# A nanobody against adenylyl-sulfate kinase: design review

The nanobody covered a mostly helical surface of an Actinomycetes adenylyl-sulfate kinase, where small nonpolar side chains lay beside arginines, a glutamine and a loop with accessible backbone. All structures and binding outcomes described here were computed, not measured.

Target sequence: MRPLEFDAVWINGSVGTGKTTTAEAVGAELERLGVPGAVIDVDWLRRAWPAPAGDRFNEALARANIRAIAANFREHGARVIVSAGVIEAAAELGLVSDALAARRMLHVLLTLDPVVAAARLQARHGEDAGLEWHLRRHPELAGILDRAGFKDEVVVDTTRLSPDAAARAIVARVFPPTGTRITE

Starting nanobody: EVQLVESGGRLVRTGGSLRLSCAASGYTVSNYVMGWFRQAPGKEREVVAAIFSKGSGAWYADSVKGRFTISRDNAKNTVYLQMNSLKPEDTAVYYCARYDLKRDGDIVQDLGIYWGQGTQVTVSS

Here is the predicted structure of the unmutated complex.
Amino acid sequence: MRPLEFDAVWINGSVGTGKTTTAEAVGAELERLGVPGAVIDVDWLRRAWPAPAGDRFNEALARANIRAIAANFREHGARVIVSAGVIEAAAELGLVSDALAARRMLHVLLTLDPVVAAARLQARHGEDAGLEWHLRRHPELAGILDRAGFKDEVVVDTTRLSPDAAARAIVARVFPPTGTRITE
Amino acid sequence: EVQLVESGGRLVRTGGSLRLSCAASGYTVSNYVMGWFRQAPGKEREVVAAIFSKGSGAWYADSVKGRFTISRDNAKNTVYLQMNSLKPEDTAVYYCARYDLKRDGDIVQDLGIYWGQGTQVTVSS
């Protein structure tokens, strides 16, 4: 069984950068490699209403759900849990790592050329009212993430990468480097 | 053969206006996302405006919103950039560009950008 550098992967990024598609592709690549794992879409874990005052995105609820679900996935034998969700502040990384019961979490930040992001959102949403909101939100959130002060993130520019190519690059980081020996 | 030929770059005063043109050949501009990029000395190229295919609207960088307008003339197969209220910070080589986007359901990937030769815009005090 191959050694793992990380037992959790967090796929972060603005709307339209392909977080869920990338997380699913990472999960599929891990499965192809015979690594037991699970995939979490955090947006599904916060879809409850009404949201409390001061927590309009149900972040506390999402973490509580992640904790319960991650415990079940680990007991089922998952060695890597791949999560798709927005983290706006560096301080939140510790909270979600704790919820995942992670020994070591790989933080991936997806980026995307803003014109390609707009084209992707148009393909997904057409001309409805959801499109206008996403077109405004993408650059706003991308700016928040750029200013968040993350320290150890792996940046993946998805402008020119297919989901499968991005997933292979990310999964390569989950294992110790090939041919590298521990000299210390 | 795909060709993009920019024209209209010149020296203008601060506060002035200028229209850049991009004549395309070898394809139909309305079928593609077309953009204008600029590159100031010592800086990387940055996208400043884009016009989406089939009348889907336009995108502008924050630094040019309200001052620049991208448009196209399908009969002339030409894309324009109208630049108003020009500032010295707008001094750059301006490039017309075609995005080569691959669509597979809702997955959109840029396969590369086709560039023109560029046209120099200089904004003086």

Residues are numbered sequentially along each chain. Initially, the binder's framework V47 and CDR2 residues A50, F52 and W59 covered target P114, V115, A118, A119 and Q122. In CDR3, Y99 met target D113, V115 and V116, while D106 through D110 ran from the target helix around R120 to the loop around T159.

## Step 1: L101->R

Once L101->R was in CDR3, predicted affinity was lower than that of the starting design, which remained the current lead. The leucine had grazed target V116 and A119. The variant could not be placed reliably, so its contacts were unknown, but a long, charged side chain plausibly suited those nonpolar neighbours poorly.

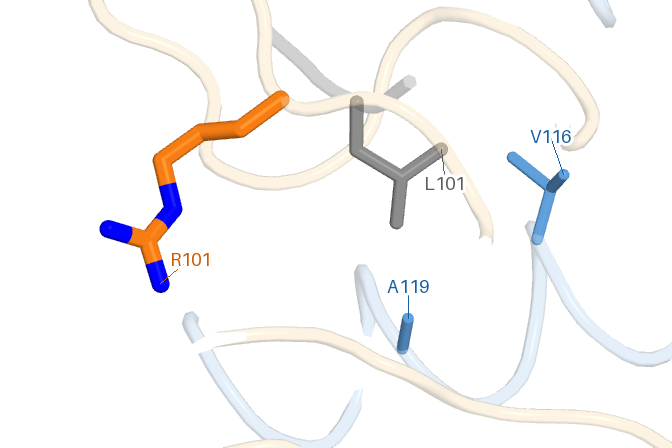
L101->R is shown beside target V116 and A119, with the old side chain gray, the new one orange and target residues blue. In every panel, a dashed line is a polar contact in that particular model; the discussion ignores those that don't recur across predictions.

## Step 2: A50->M

The binder bearing A50->M was predicted to engage the target less tightly than the current lead. This CDR2 alanine had rested against target V115. No dependable pose emerged with methionine, which may have been too long for the space.

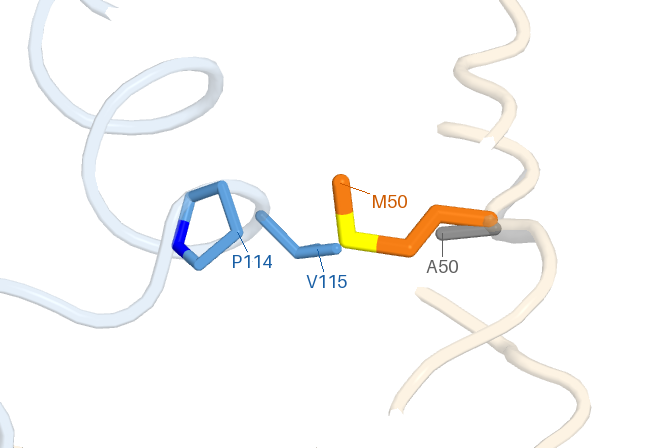
A50->M is shown near target P114 and V115, with the variant laid onto the earlier pose.

## Step 3: Q109->L and G112->K

Q109->L with G112->K, both in CDR3, yielded a binder predicted to grip less firmly than the current lead. Q109 had hydrogen-bonded to the backbone of target R160 and lain against R160 and L161, while G112 had only brushed R160. The variant's placement was uncertain. Leucine's side chain cannot make that hydrogen bond, a possible cause, though neither substitution was tested alone.

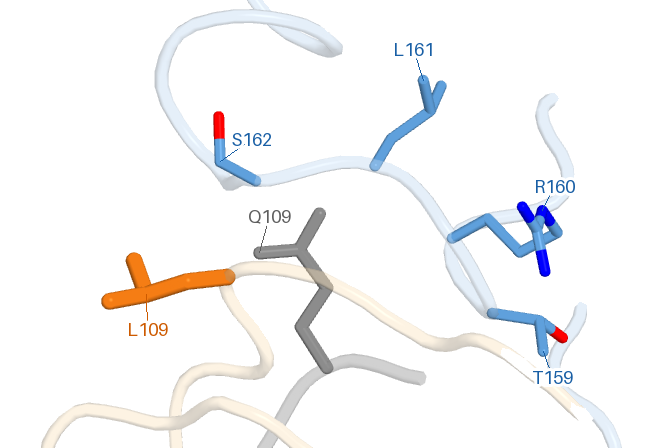
Q109->L is overlaid on the earlier pose beside target T159, R160, L161 and S162.

## Step 4: F52->L and R103->D

Of the current lead and the variant carrying F52->L and R103->D, the better predicted binder was the lead. In CDR2, F52 had spanned target V115, A118, A119 and Q122; in CDR3, R103 had just reached target A123. With paired substitutions and no trustworthy pose, the loss could not be assigned to the smaller side chain or to the reversed charge.

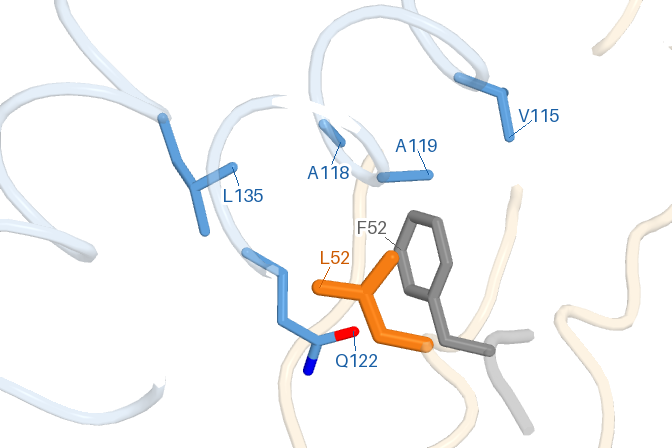
F52->L is shown among target V115, A118, A119, Q122 and L135.

## Step 5: V108->D

With V108->D in CDR3, the binder was predicted to roughly match the current lead, which was retained. Valine had packed against target A119 and R120, with a backbone hydrogen bond to R120; aspartate made no lasting contact. However, binder D106 moved its salt bridge from target R124 to R120, and binder I107 shifted from target P163 to T159. This rearrangement may have offset the loss.

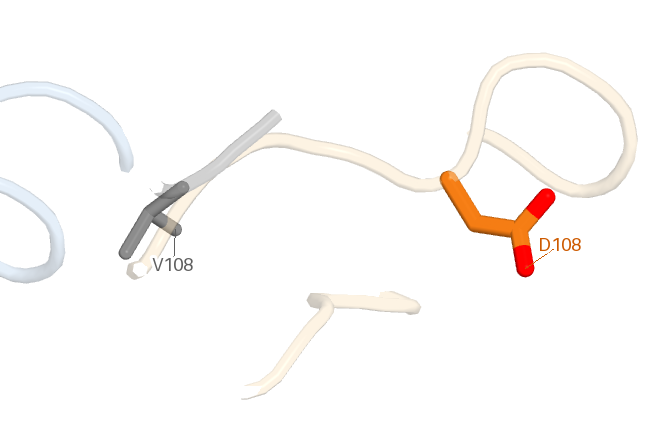
V108->D is shown with the old binder laid onto the new pose and no target residue near enough to draw.

## Step 6: F52->N and G112->N

As far as predicted binding went, F52->N with G112->N was detrimental. The CDR2 ring that had covered the target helix from V115 to Q122 became a small polar amide, and the CDR3 glycine near target R160 gained a side chain. Lost nonpolar packing was a plausible cause, but the pose was unresolved and either substitution could have contributed.

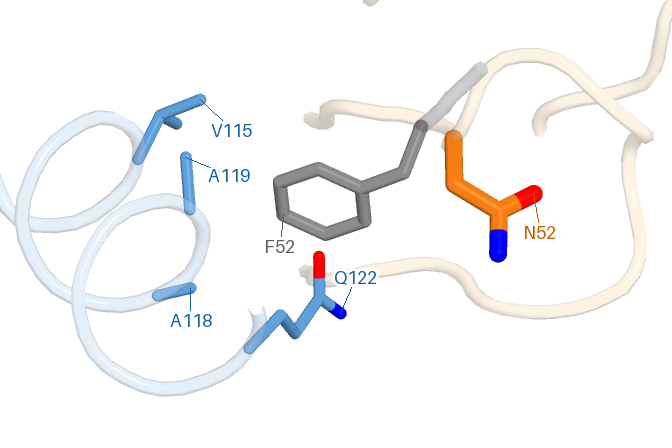
F52->N is superimposed on the earlier pose beside target V115, A118, A119 and Q122.

## Step 7: G112->A

Once G112->A was in the sequence, computed affinity fell below the current lead's. This CDR3 glycine had scarcely contacted target R160, and the alanine variant had no reliable placement. The contacts did not explain the result.

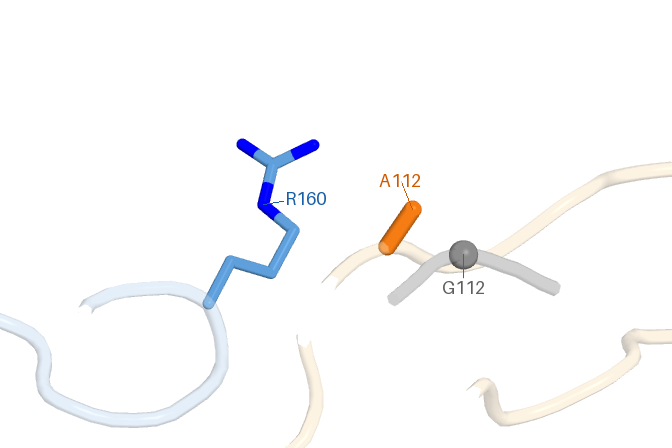
G112->A is shown next to target R160.

## Step 8: D110->L and G112->K

The binder bearing D110->L and G112->K in CDR3 was predicted to engage the target far more tightly than the current lead, and both substitutions were carried forward. L110 kept aspartate's packing and backbone-to-backbone hydrogen bond with target T159, and added packing against target V116 and R160. K112, like glycine, only skimmed R160. Meanwhile, binder F52 lost target V115, and binder Y99 lost its hydrogen bond and packing with target D113.

The contacts suggested that leucine suited a nonpolar patch formed by target V116 and the aliphatic parts of T159 and R160. Still, no variant isolated it, so the gain belonged to the pair.

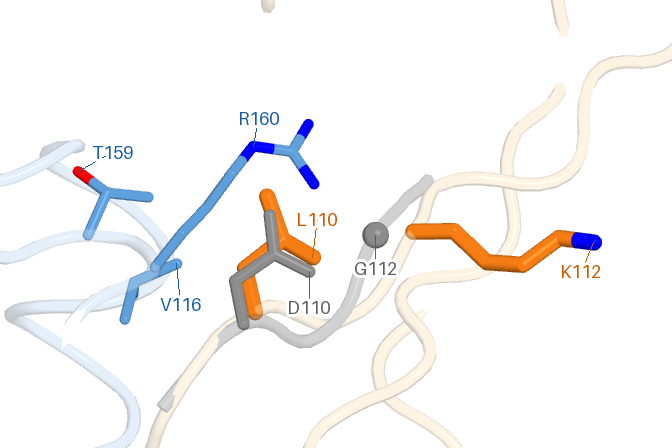
D110->L and G112->K are shown with target V116, T159 and R160.

## Step 9: Y99->M and L110->Y

Y99->M with L110->Y, both in CDR3, yielded a binder expected to grip far less firmly than the current lead. Y99 had lain against target V115 and V116, and L110 against target V116, T159 and R160. No convincing pose was found. Removing one ring and introducing another may have disrupted the fit around V116.

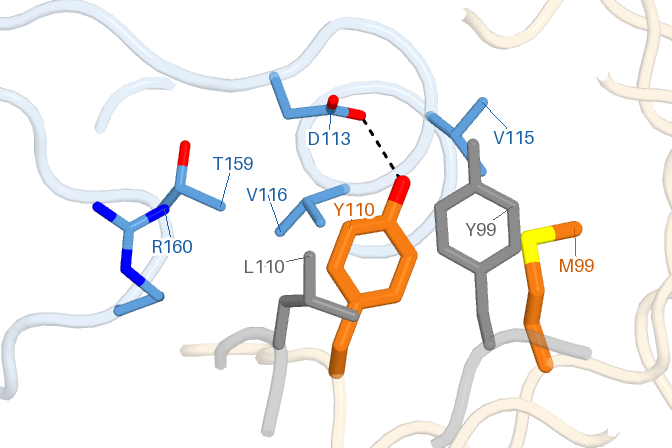
L110->Y and Y99->M are shown with target D113, V115, V116, T159 and R160.

## Step 10: F52->P and G105->N

Between the current lead and the variant with F52->P and G105->N, the predictions favored the lead. F52 had contacted target A118 and Q122, whereas proline reached only Q122, and binder V47 and W59 both lost target V115. CDR3 position 105 stayed in marginal contact with target A123. Proline's constrained backbone may have disturbed CDR2, although its effect was not isolated.

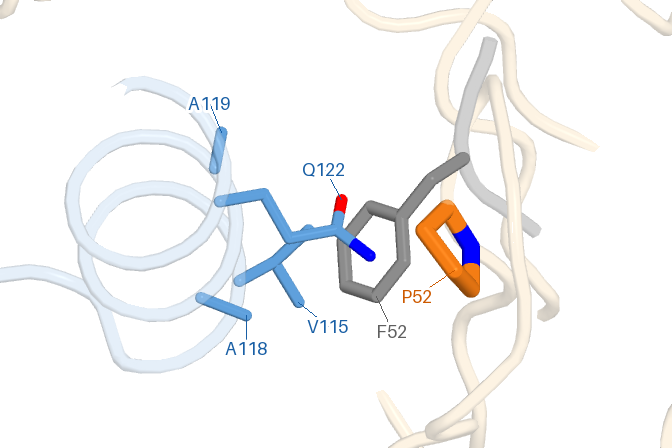
F52->P is shown beside target V115, A118, A119 and Q122.

## Step 11: F52->L

With F52->L in place, the binder was predicted to outbind the current lead, and replaced it. Leucine kept the contacts with target A118 and Q122 and added A119, while neighbouring binder S53 gained a backbone hydrogen bond to Q122. A smaller nonpolar side chain perhaps let CDR2 settle against the helix. The same substitution had fared worse in step 4, but there it accompanied R103->D and lacked L110 and K112.

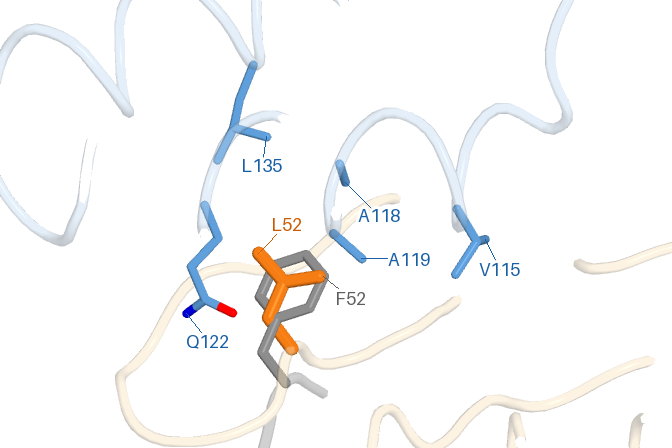
F52->L is shown with target V115, A118, A119, Q122 and L135.

## Step 12: Y99->N and I107->V

For predicted binding, Y99->N with I107->V was strongly detrimental relative to the current lead. Both shortened CDR3 residues kept their target partners, V115 and P163 respectively. Binder K54 lost a backbone hydrogen bond to target Q122, and binder W59 lost target V115. In exchange, binder V47 gained target P114, and binder L110 a backbone hydrogen bond to target R160. These trades did not explain so large a drop.

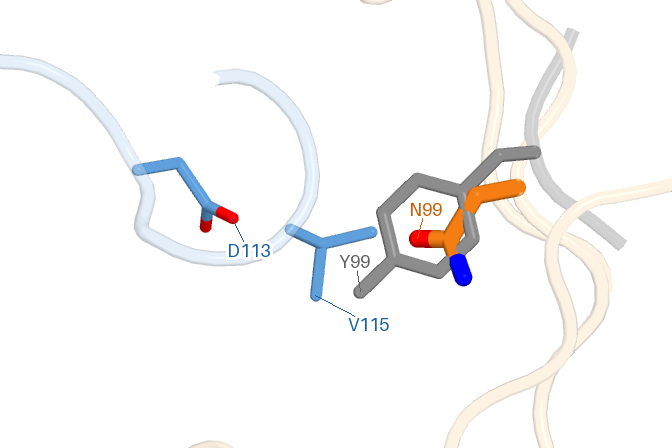
Y99->N is shown beside target D113 and V115.

## Step 13: Q109->R and L110->H

Once Q109->R and L110->H were in CDR3, modelled affinity was far lower than the current lead's. Arginine lay along target R160, L161 and S162 but lacked glutamine's hydrogen bond to the R160 backbone. Histidine kept the backbone bond with target T159 but lost target V116. Binder L111 also lost a backbone hydrogen bond to R160, and binder D106 lost target A123. New packing of binder L52 on target L135 and binder R103 on A123 apparently could not offset a poorer fit along the target loop.

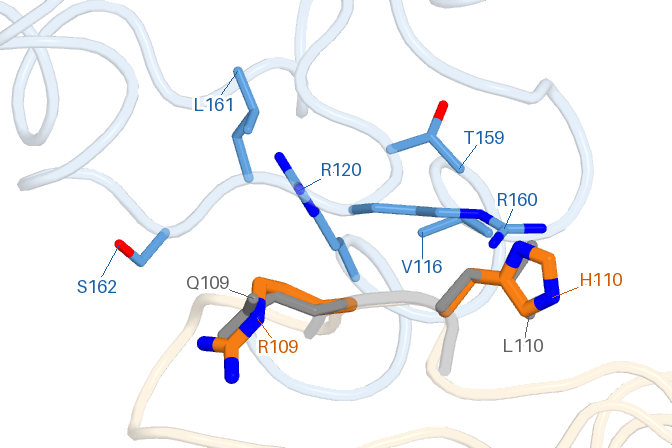
Q109->R and L110->H are shown with target V116, R120 and T159 through S162.

## Step 14: L52->I and S53->E

The binder bearing L52->I and S53->E in CDR2 was predicted to engage less tightly than the current lead. Isoleucine kept target Q122 but lost A118 and A119. Glutamate hardly reached Q122, and the backbone hydrogen bonds to it from binder positions 53 and 54 disappeared. Either isoleucine's branching near the backbone or the new charge could have displaced the loop.

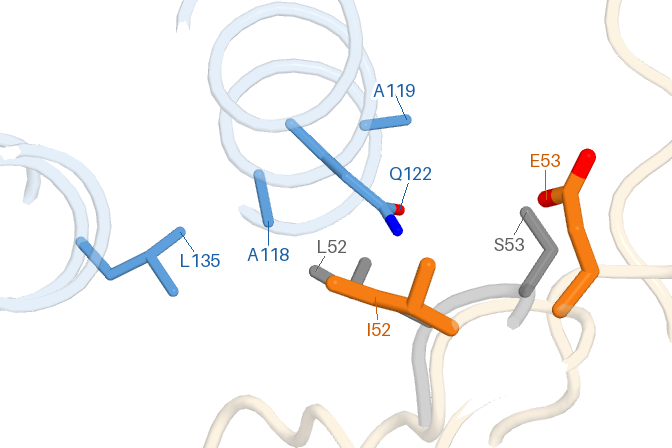
L52->I and S53->E are shown with target A118, A119, Q122 and L135.

## Step 15: V108->L

V108->L yielded a binder predicted to grip about as firmly as the current lead, and was not carried forward. Leucine preserved valine's packing against target A119 and R120 and its backbone hydrogen bond to R120. Nearby in CDR3, I107 gained target T21 while D106 lost target A123 and R124, seemingly an even exchange.

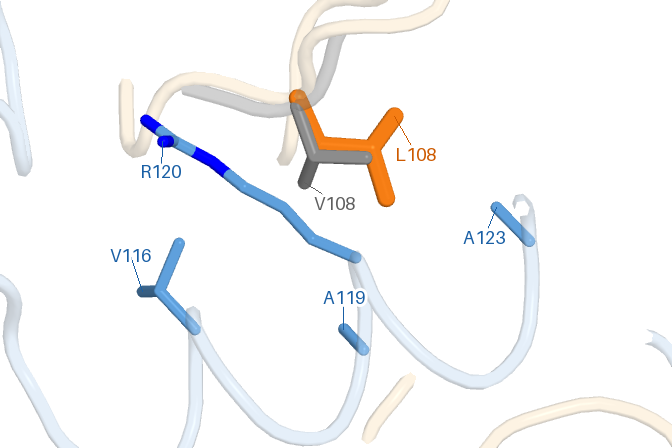
V108->L is shown beside target V116, A119, R120 and A123.

## What this target wants from a binder

The best design came from step 11 and carried F52->L, D110->L and G112->K. Its predicted binding was far better than the start's, and its interface was modelled with confidence.

Final nanobody: EVQLVESGGRLVRTGGSLRLSCAASGYTVSNYVMGWFRQAPGKEREVVAAILSKGSGAWYADSVKGRFTISRDNAKNTVYLQMNSLKPEDTAVYYCARYDLKRDGDIVQLLKIYWGQGTQVTVSS

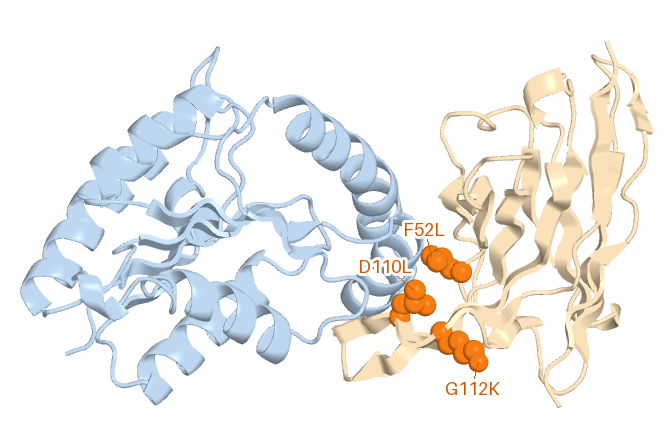
The final complex is shown with the target pale blue, the binder pale orange and side chains that differ from the start as orange spheres.

Along the target's T159 to S162 loop, the predictions favored binder Q109 for hydrogen bonding to the backbone, and L110, introduced together with K112, for nonpolar packing that reached target V116. On the helix, they favored leucine at binder position 52 against target A118 and A119, with binder S53 and K54 making backbone hydrogen bonds to target Q122. Around target V115, they favored a small binder A50 alongside V47, W59 and Y99. Both variants lacking that tyrosine fared far worse, though each carried another substitution. Binder position 108 was tolerant, accepting aspartate or leucine.

The predictions disfavored methionine at binder position 50, arginine at 101 and alanine at 112. With less certainty, because these came in pairs, they also argued against asparagine, proline or isoleucine at 52, replacing Q109, and aromatic side chains at 110.